The starting design is a helical minibinder of 67 residues, and prediction finds no settled place for it on its target, a phosphoesterase from a Deltaproteobacteria bacterium.

Target sequence: MKVTVVSDTHRSVDLAEQIIRDAGPLDLLIHLGDYLEDGIELARRLGVAFHGVRGDNDFSPGETELVLELAGVRLFLVHGHSYNIDEGLDSLFSEARARAAQLVLFGHSHRPGIFSREGIYMLNPGNLCLGEKVNSLGVLRLELPGMFLGIFSPGQKGFTHVRKISPGAGQQPDHVQCPR

Starting binder: SKEDEERFQELLQKSVNLLKEEDFTPSDQKDIAEEHAQSYINLGLLSEEEKKELIERALKKGEEEKQ

Predicted complex (target, then binder):
């Protein structure tokens, strides 16, 4: 399953559509808010399945947070403004642990990145807002036995961050080192 | 052309740098190199004819730098 993750489009739907198409085909679009309505329109134009959450500037109906199970991966979707992510990821990490999430998708800061702590991965896709210096989106490949995470930026000529998680592929239980 | 070679070498170096972001397995490196090369094609920065060469050279250079 190929998932494209976008956030903070701020009505720049034509720009976002072009960048999503440049990142390649997708099975599912996720929009992390500002504005959720942009994500709904993008999914309609692309003809793909959709999940989305509301951001801090969203006043339309919709969920503020979602927990999803996709291809055996437990995802937590949130815009991030309620978790003080401008000050760090501690509050968001604590909530992810409480929800047993393996992957957190969050936005708000417009700062793309892939983070990990104690076996939990977090991805911020950045923004797709016209007039910003850098635009980016996230790409997930959720396939057994592993998970690909990437940040794609057309202005930075392709992928700028990648992670590959292969649970069980290269770390069978019989081969896992116990405490050193 | 000279411009084409310079563009190709820039993209190659970016691909090699990406493959070095962590200690990926050879299978993971192959998947990352494929996805990265395809993204260049989608952006119009790489031709389909150049794709295989970019992937092969990125994987080879990444392997050589593991020593």
């Amino acid at each position: 399953m190929k998932v494209t993750v976008v956030s903070d489009t701020h009505r720049s739907v034509d720009l976002a559509e072009q960048i999503i198409r440049d990142a390649g085909p997708l099975d599912l679009l996720i929009h992390l808010g500002d504005y959720l309505e942009d994500g709904i329109e993008l999914a309609r134009r692309l003809g793909v399945a959709f999940h989305g959450v509301r951001g801090d500037n969203d006043f339309s109906p919709g969920e503020t947070e979602l927990v999803l199970e996709l291809a055996g991966v437990r995802l937590f979707l949130v815009h991030g403004h309620s978790y003080n992510i401008d000050e760090g990821l501690d509050s968001l990490f604590s909530e992810a642990r409480a929800r047993a999430a393996q992957l957190v998708l969050f936005g708000h800061s417009h700062r793309p990145g892939i983070f990990s702590r104690e076996g939990i991965y977090m991805l911020n896709p950045g923004n797709l807002c016209l007039g910003e210096k850098v635009n980016s989106l996230g790409v997930l490949r959720l396939e057994l036995p592993g998970m690909f995470l990437g940040i794609f930026s057309p202005g930075q000529k392709g992928f700028t961050h990648v992670r590959k998680i292969s649970p069980g592929a290269g770390q069978q239980p019989d081969h896992v080192q116990c405490p050193r | 052309s000279k411009e084409d070679e310079e563009r190709f070498q820039e993209l190659l170096q970016k691909s090699v740098n990406l493959l070095k972001e962590e200690d990926f397995t050879p299978s993971d490196q192959k998947d990352i190199a494929e996805e990265h090369a395809q993204s260049y094609i989608n952006l119009g920065l790489l031709s389909e004819e150049e794709k295989k060469e970019l992937i092969e050279r990125a994987l080879k250079k990444g392997e050589e730098e593991k020593q």

Every structure and outcome here is computed, with nothing measured in a lab. Each variant is compared with its parent, the best design so far. Residues belong to the binder unless marked as the target's.

## Variant 1

Q: Is predicted binding gained or reduced with Q13R/K14Q?

A: Reduced. These mutations shift a positive charge one place along helix 1. Neither design docks reliably, so contacts cannot explain the drop. The starting design remains the parent.

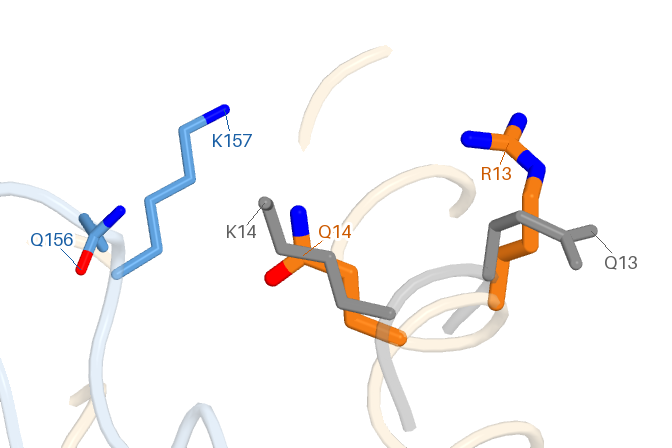
Q13R/K14Q near target Gln156 and Lys157, with old side chains gray, new ones orange and target residues blue. Throughout, dashed lines are the polar contacts of just the one model drawn; the description keeps to bonds found in a majority of the models.

## Variant 2

Q: Does K14Q/F24Y/K30R cost us any predicted binding?

A: No, it brings a large predicted gain and becomes the parent. The binder now docks, with Gln14 hydrogen-bonding to the backbone of target Lys157 and Phe159. Loop residue Tyr24 rests against target Lys164, while Arg30 in helix 2 makes no lasting target contact. K14Q was also in variant 1, so its value, if any, seems to depend on the accompanying mutations.

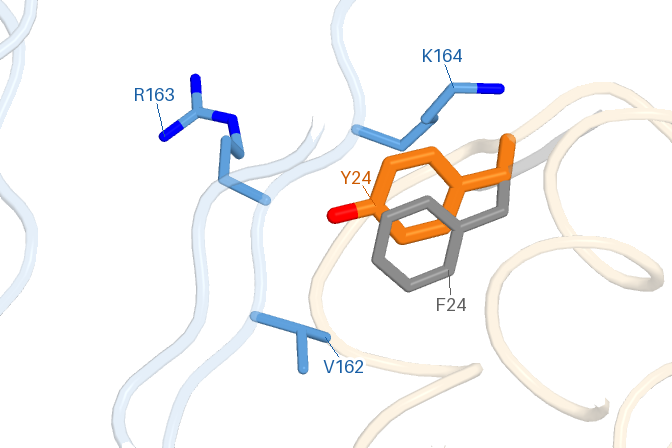
F24Y beside target Val162, Arg163 and Lys164.

## Variant 3

Q: Is D28Y/D31Q/E35K neutral for modelled binding?

A: No, it is predicted to be highly detrimental. In the parent's helix 2, Asp28 and Asp31 form salt bridges with target Lys164, and Glu35 with target Arg141. Removing these acids and adding a lysine probably spoils the charge match, and reliable docking disappears.

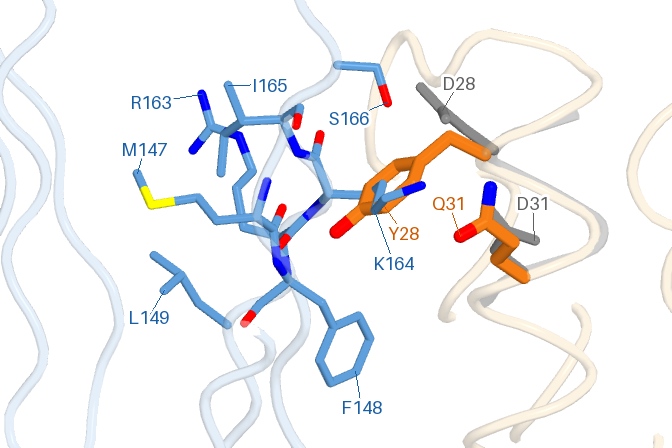
D28Y/D31Q overlaid on the parent's pose, near target Phe148, Lys164 and Ser166.

## Variant 4

Q: Does computed binding rise or fall with E6K/K52E/G62A?

A: It rises in the prediction, and all three mutations carry forward. Position 6 in helix 1 and positions 52 and 62 in helix 3 make no steady target contact before or after. Alanine may stabilize the helix better than glycine, but the contacts offer no explanation.

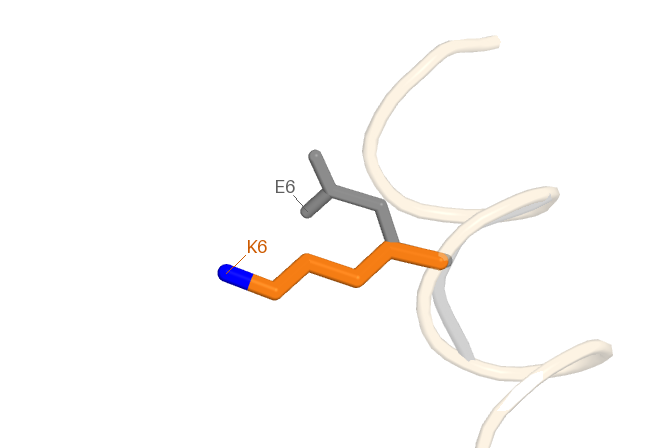
E6K, with no target residue close enough to draw.

## Variant 5

Q: Does Q14L/E22W/I32V cost us anything in modelled binding?

A: Yes, much predicted binding is lost, along with a defined pose. Leucine cannot make Gln14's side-chain hydrogen bonds, and tryptophan cannot replace the salt bridge from loop residue Glu22 to target Arg163. Valine shortens Ile32, which lies against target Phe148 and Lys164. Any of these could matter.

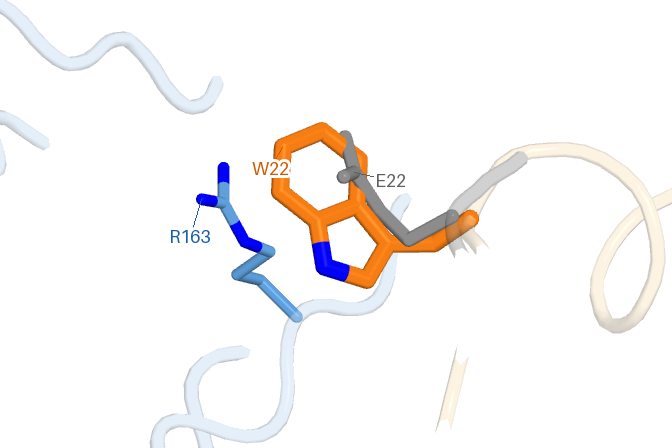
E22W beside target Arg163.

## Variant 6

Q: Is L18W/E22T neutral as far as predicted binding goes?

A: No, it is computed to be far worse, with no dependable placement. Leu18 in helix 1 nestles against target Phe159 and Val162, where tryptophan may be too bulky. Threonine also removes the charge that pairs with target Arg163.

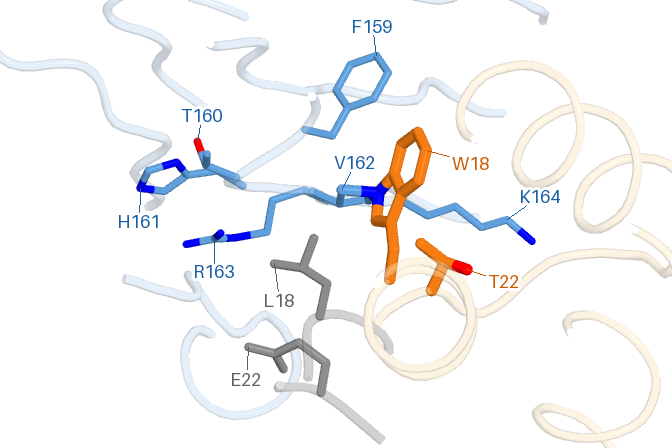
L18W/E22T near target Phe159, Val162 and Arg163.

## Variant 7

Q: Is expected binding gained or reduced with E22Q/S39N/Y40F?

A: Sharply reduced in the model, and the docking becomes uncertain. Glutamine keeps Glu22's size but loses its charge. In helix 2, asparagine may crowd Ser39's spot against target Phe152 and Phe159, while Tyr40, which touches target Lys157, loses its hydroxyl.

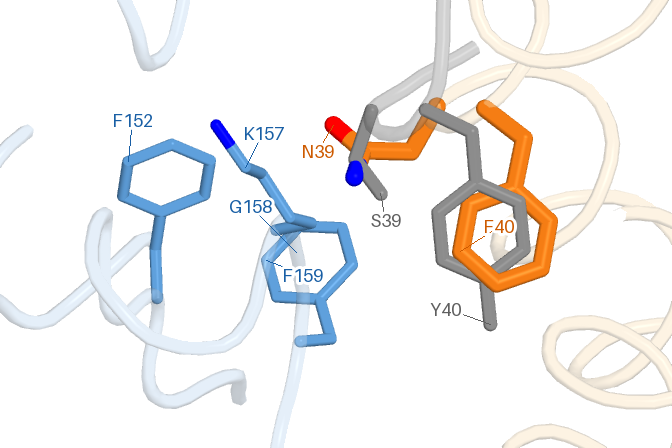
S39N/Y40F near target Phe152, Lys157 and Phe159.

## Variant 8

Q: Does L18F/Y24E/I32M carry a predicted cost in binding?

A: Yes, the predicted loss is large, and no clear pose survives. The parent's Tyr24 lies along target Lys164 and hydrogen-bonds to its backbone. Glutamate offers a complementary charge but no ring for packing. Reshaping Leu18 and Ile32 may also disturb their nonpolar contacts.

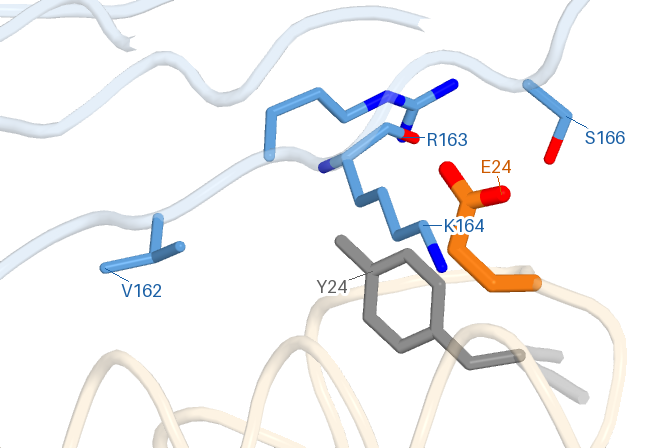
Y24E near target Arg163, Lys164 and Ser166.

## Variant 9

Q: Is Y24L/S39A/L43A a neutral change for computed binding?

A: No, it is predicted to be very harmful. Leu43 in helix 2 sits among target Asp22, Phe152, Pro154 and Lys157, a space alanine probably cannot fill. Tyr24's ring and Ser39's hydroxyl go too, so the loss of reliable docking has no single clear cause.

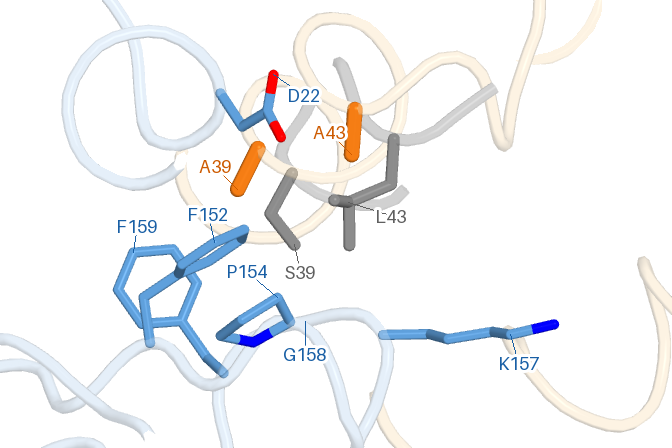
S39A/L43A near target Asp22, Phe152, Pro154 and Phe159.

## Variant 10

Q: Does modelled binding strengthen or weaken with Y24L/E35I/N42H?

A: It is expected to weaken greatly, and the binder's position is unresolved. Isoleucine might still touch target Phe148, as Glu35 does, but cannot form a salt bridge with target Arg141. Tyr24 is again removed. Asn42 only grazes target Asp22, Ala23 and Gly24, so its replacement may matter less.

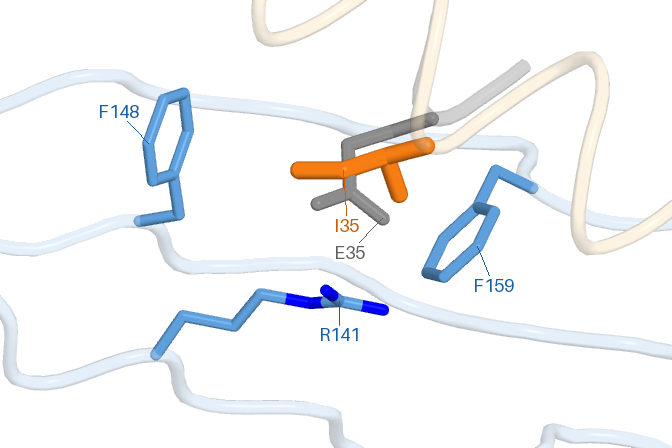
E35I near target Arg141, Phe148 and Phe159.

## Variant 11

Q: Does L18I/Q38E/S39I cost us any expected binding?

A: Yes, predicted binding falls steeply, with no settled pose. Leu18 and Ser39 both touch target Phe159, and isoleucine's branch near the backbone may fit poorly at either position. Gln38 has no persistent target contact to lose.

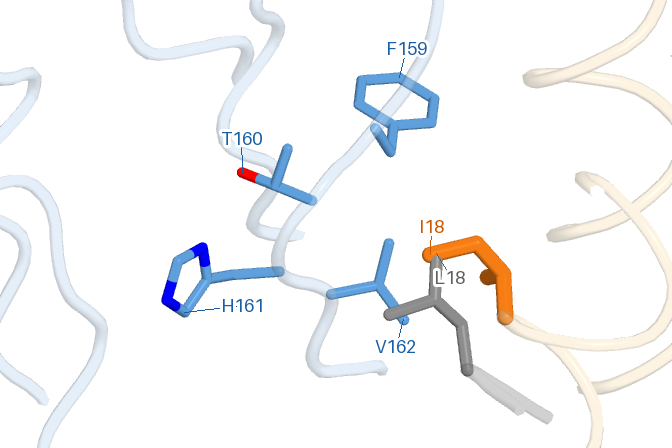
L18I beside target Phe159 and Val162.

## Variant 12

Q: Is E21K/D28W/D31R neutral for predicted binding?

A: No, the computed damage is severe, and docking is unreliable. Glu21 merely brushes target Val162, but Asp28 hydrogen-bonds to target Ser166 and, like Asp31, pairs with target Lys164. As in variant 3, losing these acids is a likely cause, and Arg31 may add repulsion.

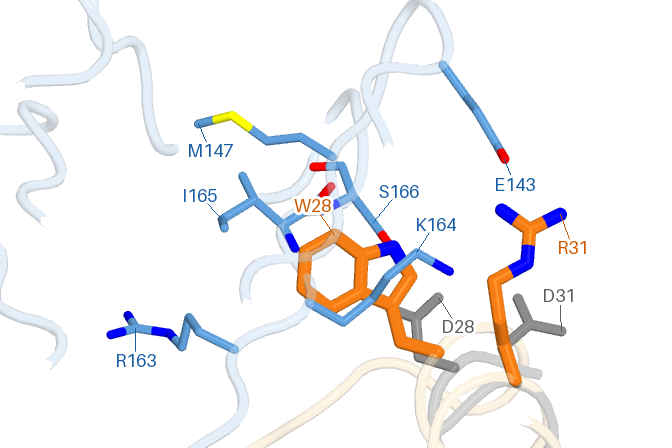
D28W/D31R overlaid on the parent's pose, near target Lys164 and Ser166.

## Variant 13

Q: Is computed binding gained or reduced with T25S/H36L?

A: Gained, by prediction, and this variant becomes the parent. Leu36 in helix 2 contacts target Phe159 as histidine did, and its nonpolar side chain may suit that ring better. Loop position 25 has no steady target contact either way. The gain comes even though Gln14 loses its hydrogen bond to the backbone of target Phe159, and Tyr24 loses its bond to that of target Lys164.

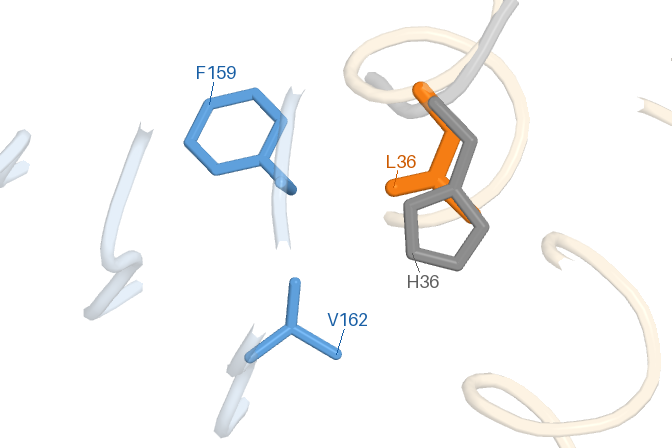
H36L beside target Phe159 and Val162.

## Variant 14

Q: Does E10Q/E35Y/L43I cost us anything in modelled binding?

A: Yes, predicted binding drops, although the binder stays docked. In helix 1, Glu10's salt bridge to target Lys157 becomes a hydrogen bond. Tyr35 retains packing against target Arg141 and Phe148 but loses the salt bridge. Ile43 keeps leucine's partners, while Leu18 loses contact with target Phe159. Weaker charge pairing is a plausible cause.

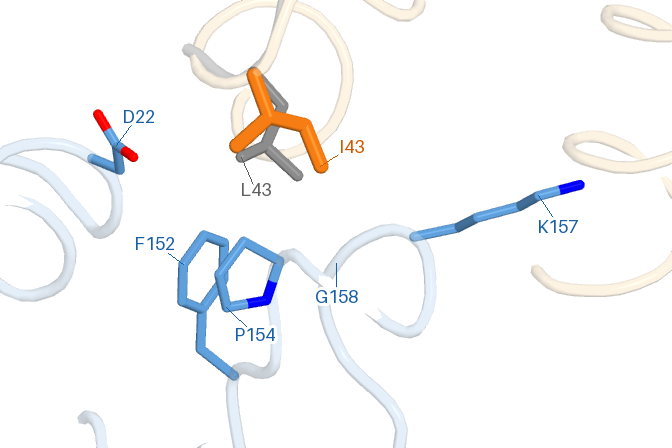
L43I among target Asp22, Phe152, Pro154 and Lys157.

## Variant 15

Q: Is I32W/E35Y/S39Y neutral as far as computed binding goes?

A: No, it is predicted to be far worse and has no clear placement. Large rings replace Ile32 by target Lys164, Glu35 by target Arg141, and Ser39 by target Phe152 and Phe159. Variant 14 still docks with E35Y, which suggests crowding at position 32 or 39.

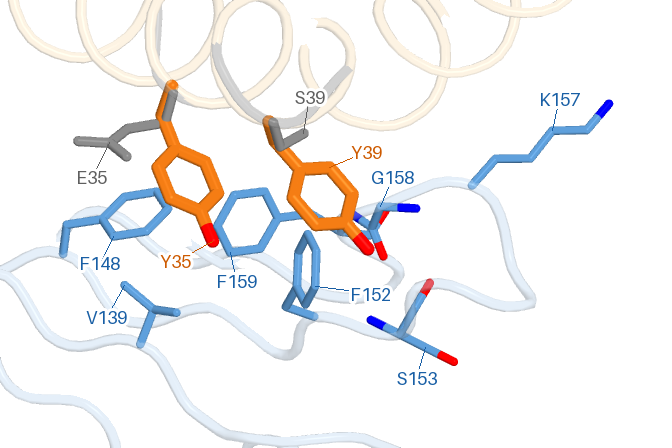
E35Y/S39Y overlaid on the parent's pose, near target Phe148, Phe152 and Phe159.

## What the target wants

The best design is variant 13, predicted to bind far better than the start. It carries E6K/K14Q/F24Y/T25S/K30R/H36L/K52E/G62A.

Final sequence: SKEDEKRFQELLQQSVNLLKEEDYSPSDQRDIAEELAQSYINLGLLSEEEKEELIERALKKAEEEKQ

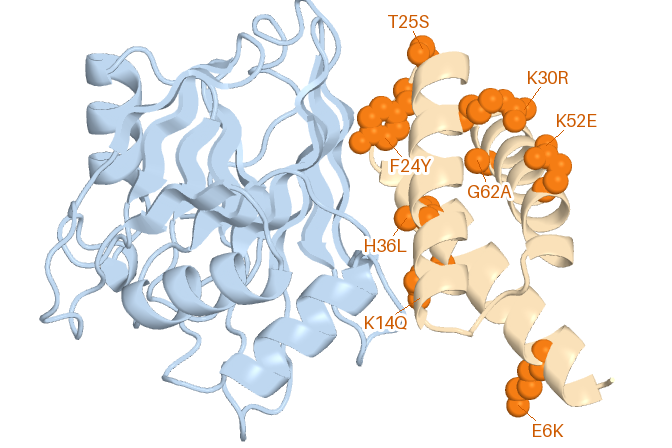
The final complex, with the target pale blue, the binder pale orange and side chains that differ from the start as orange spheres.

The predictions favor acids facing the target's basic residues: Glu10 for target Lys157, Glu22 for target Arg163, Asp28 and Asp31 for target Lys164, and Glu35 for target Arg141. Gln14 adds a hydrogen bond to the target's backbone.

For packing, they favor Leu18 and Leu36 against target Phe159, a small Ser39 against target Phe152 and Phe159, and Leu43 by target Phe152 and Pro154. Aromatic Tyr24 and aliphatic Ile32 lie against target Lys164, and Leu45 against target Lys157.

They disfavor neutralizing or reversing the interface acids, adding bulk at positions 18, 32 or 39, removing the ring at 24, and trimming Leu43. Because the mutations come in groups, each preference at a single position remains an inference.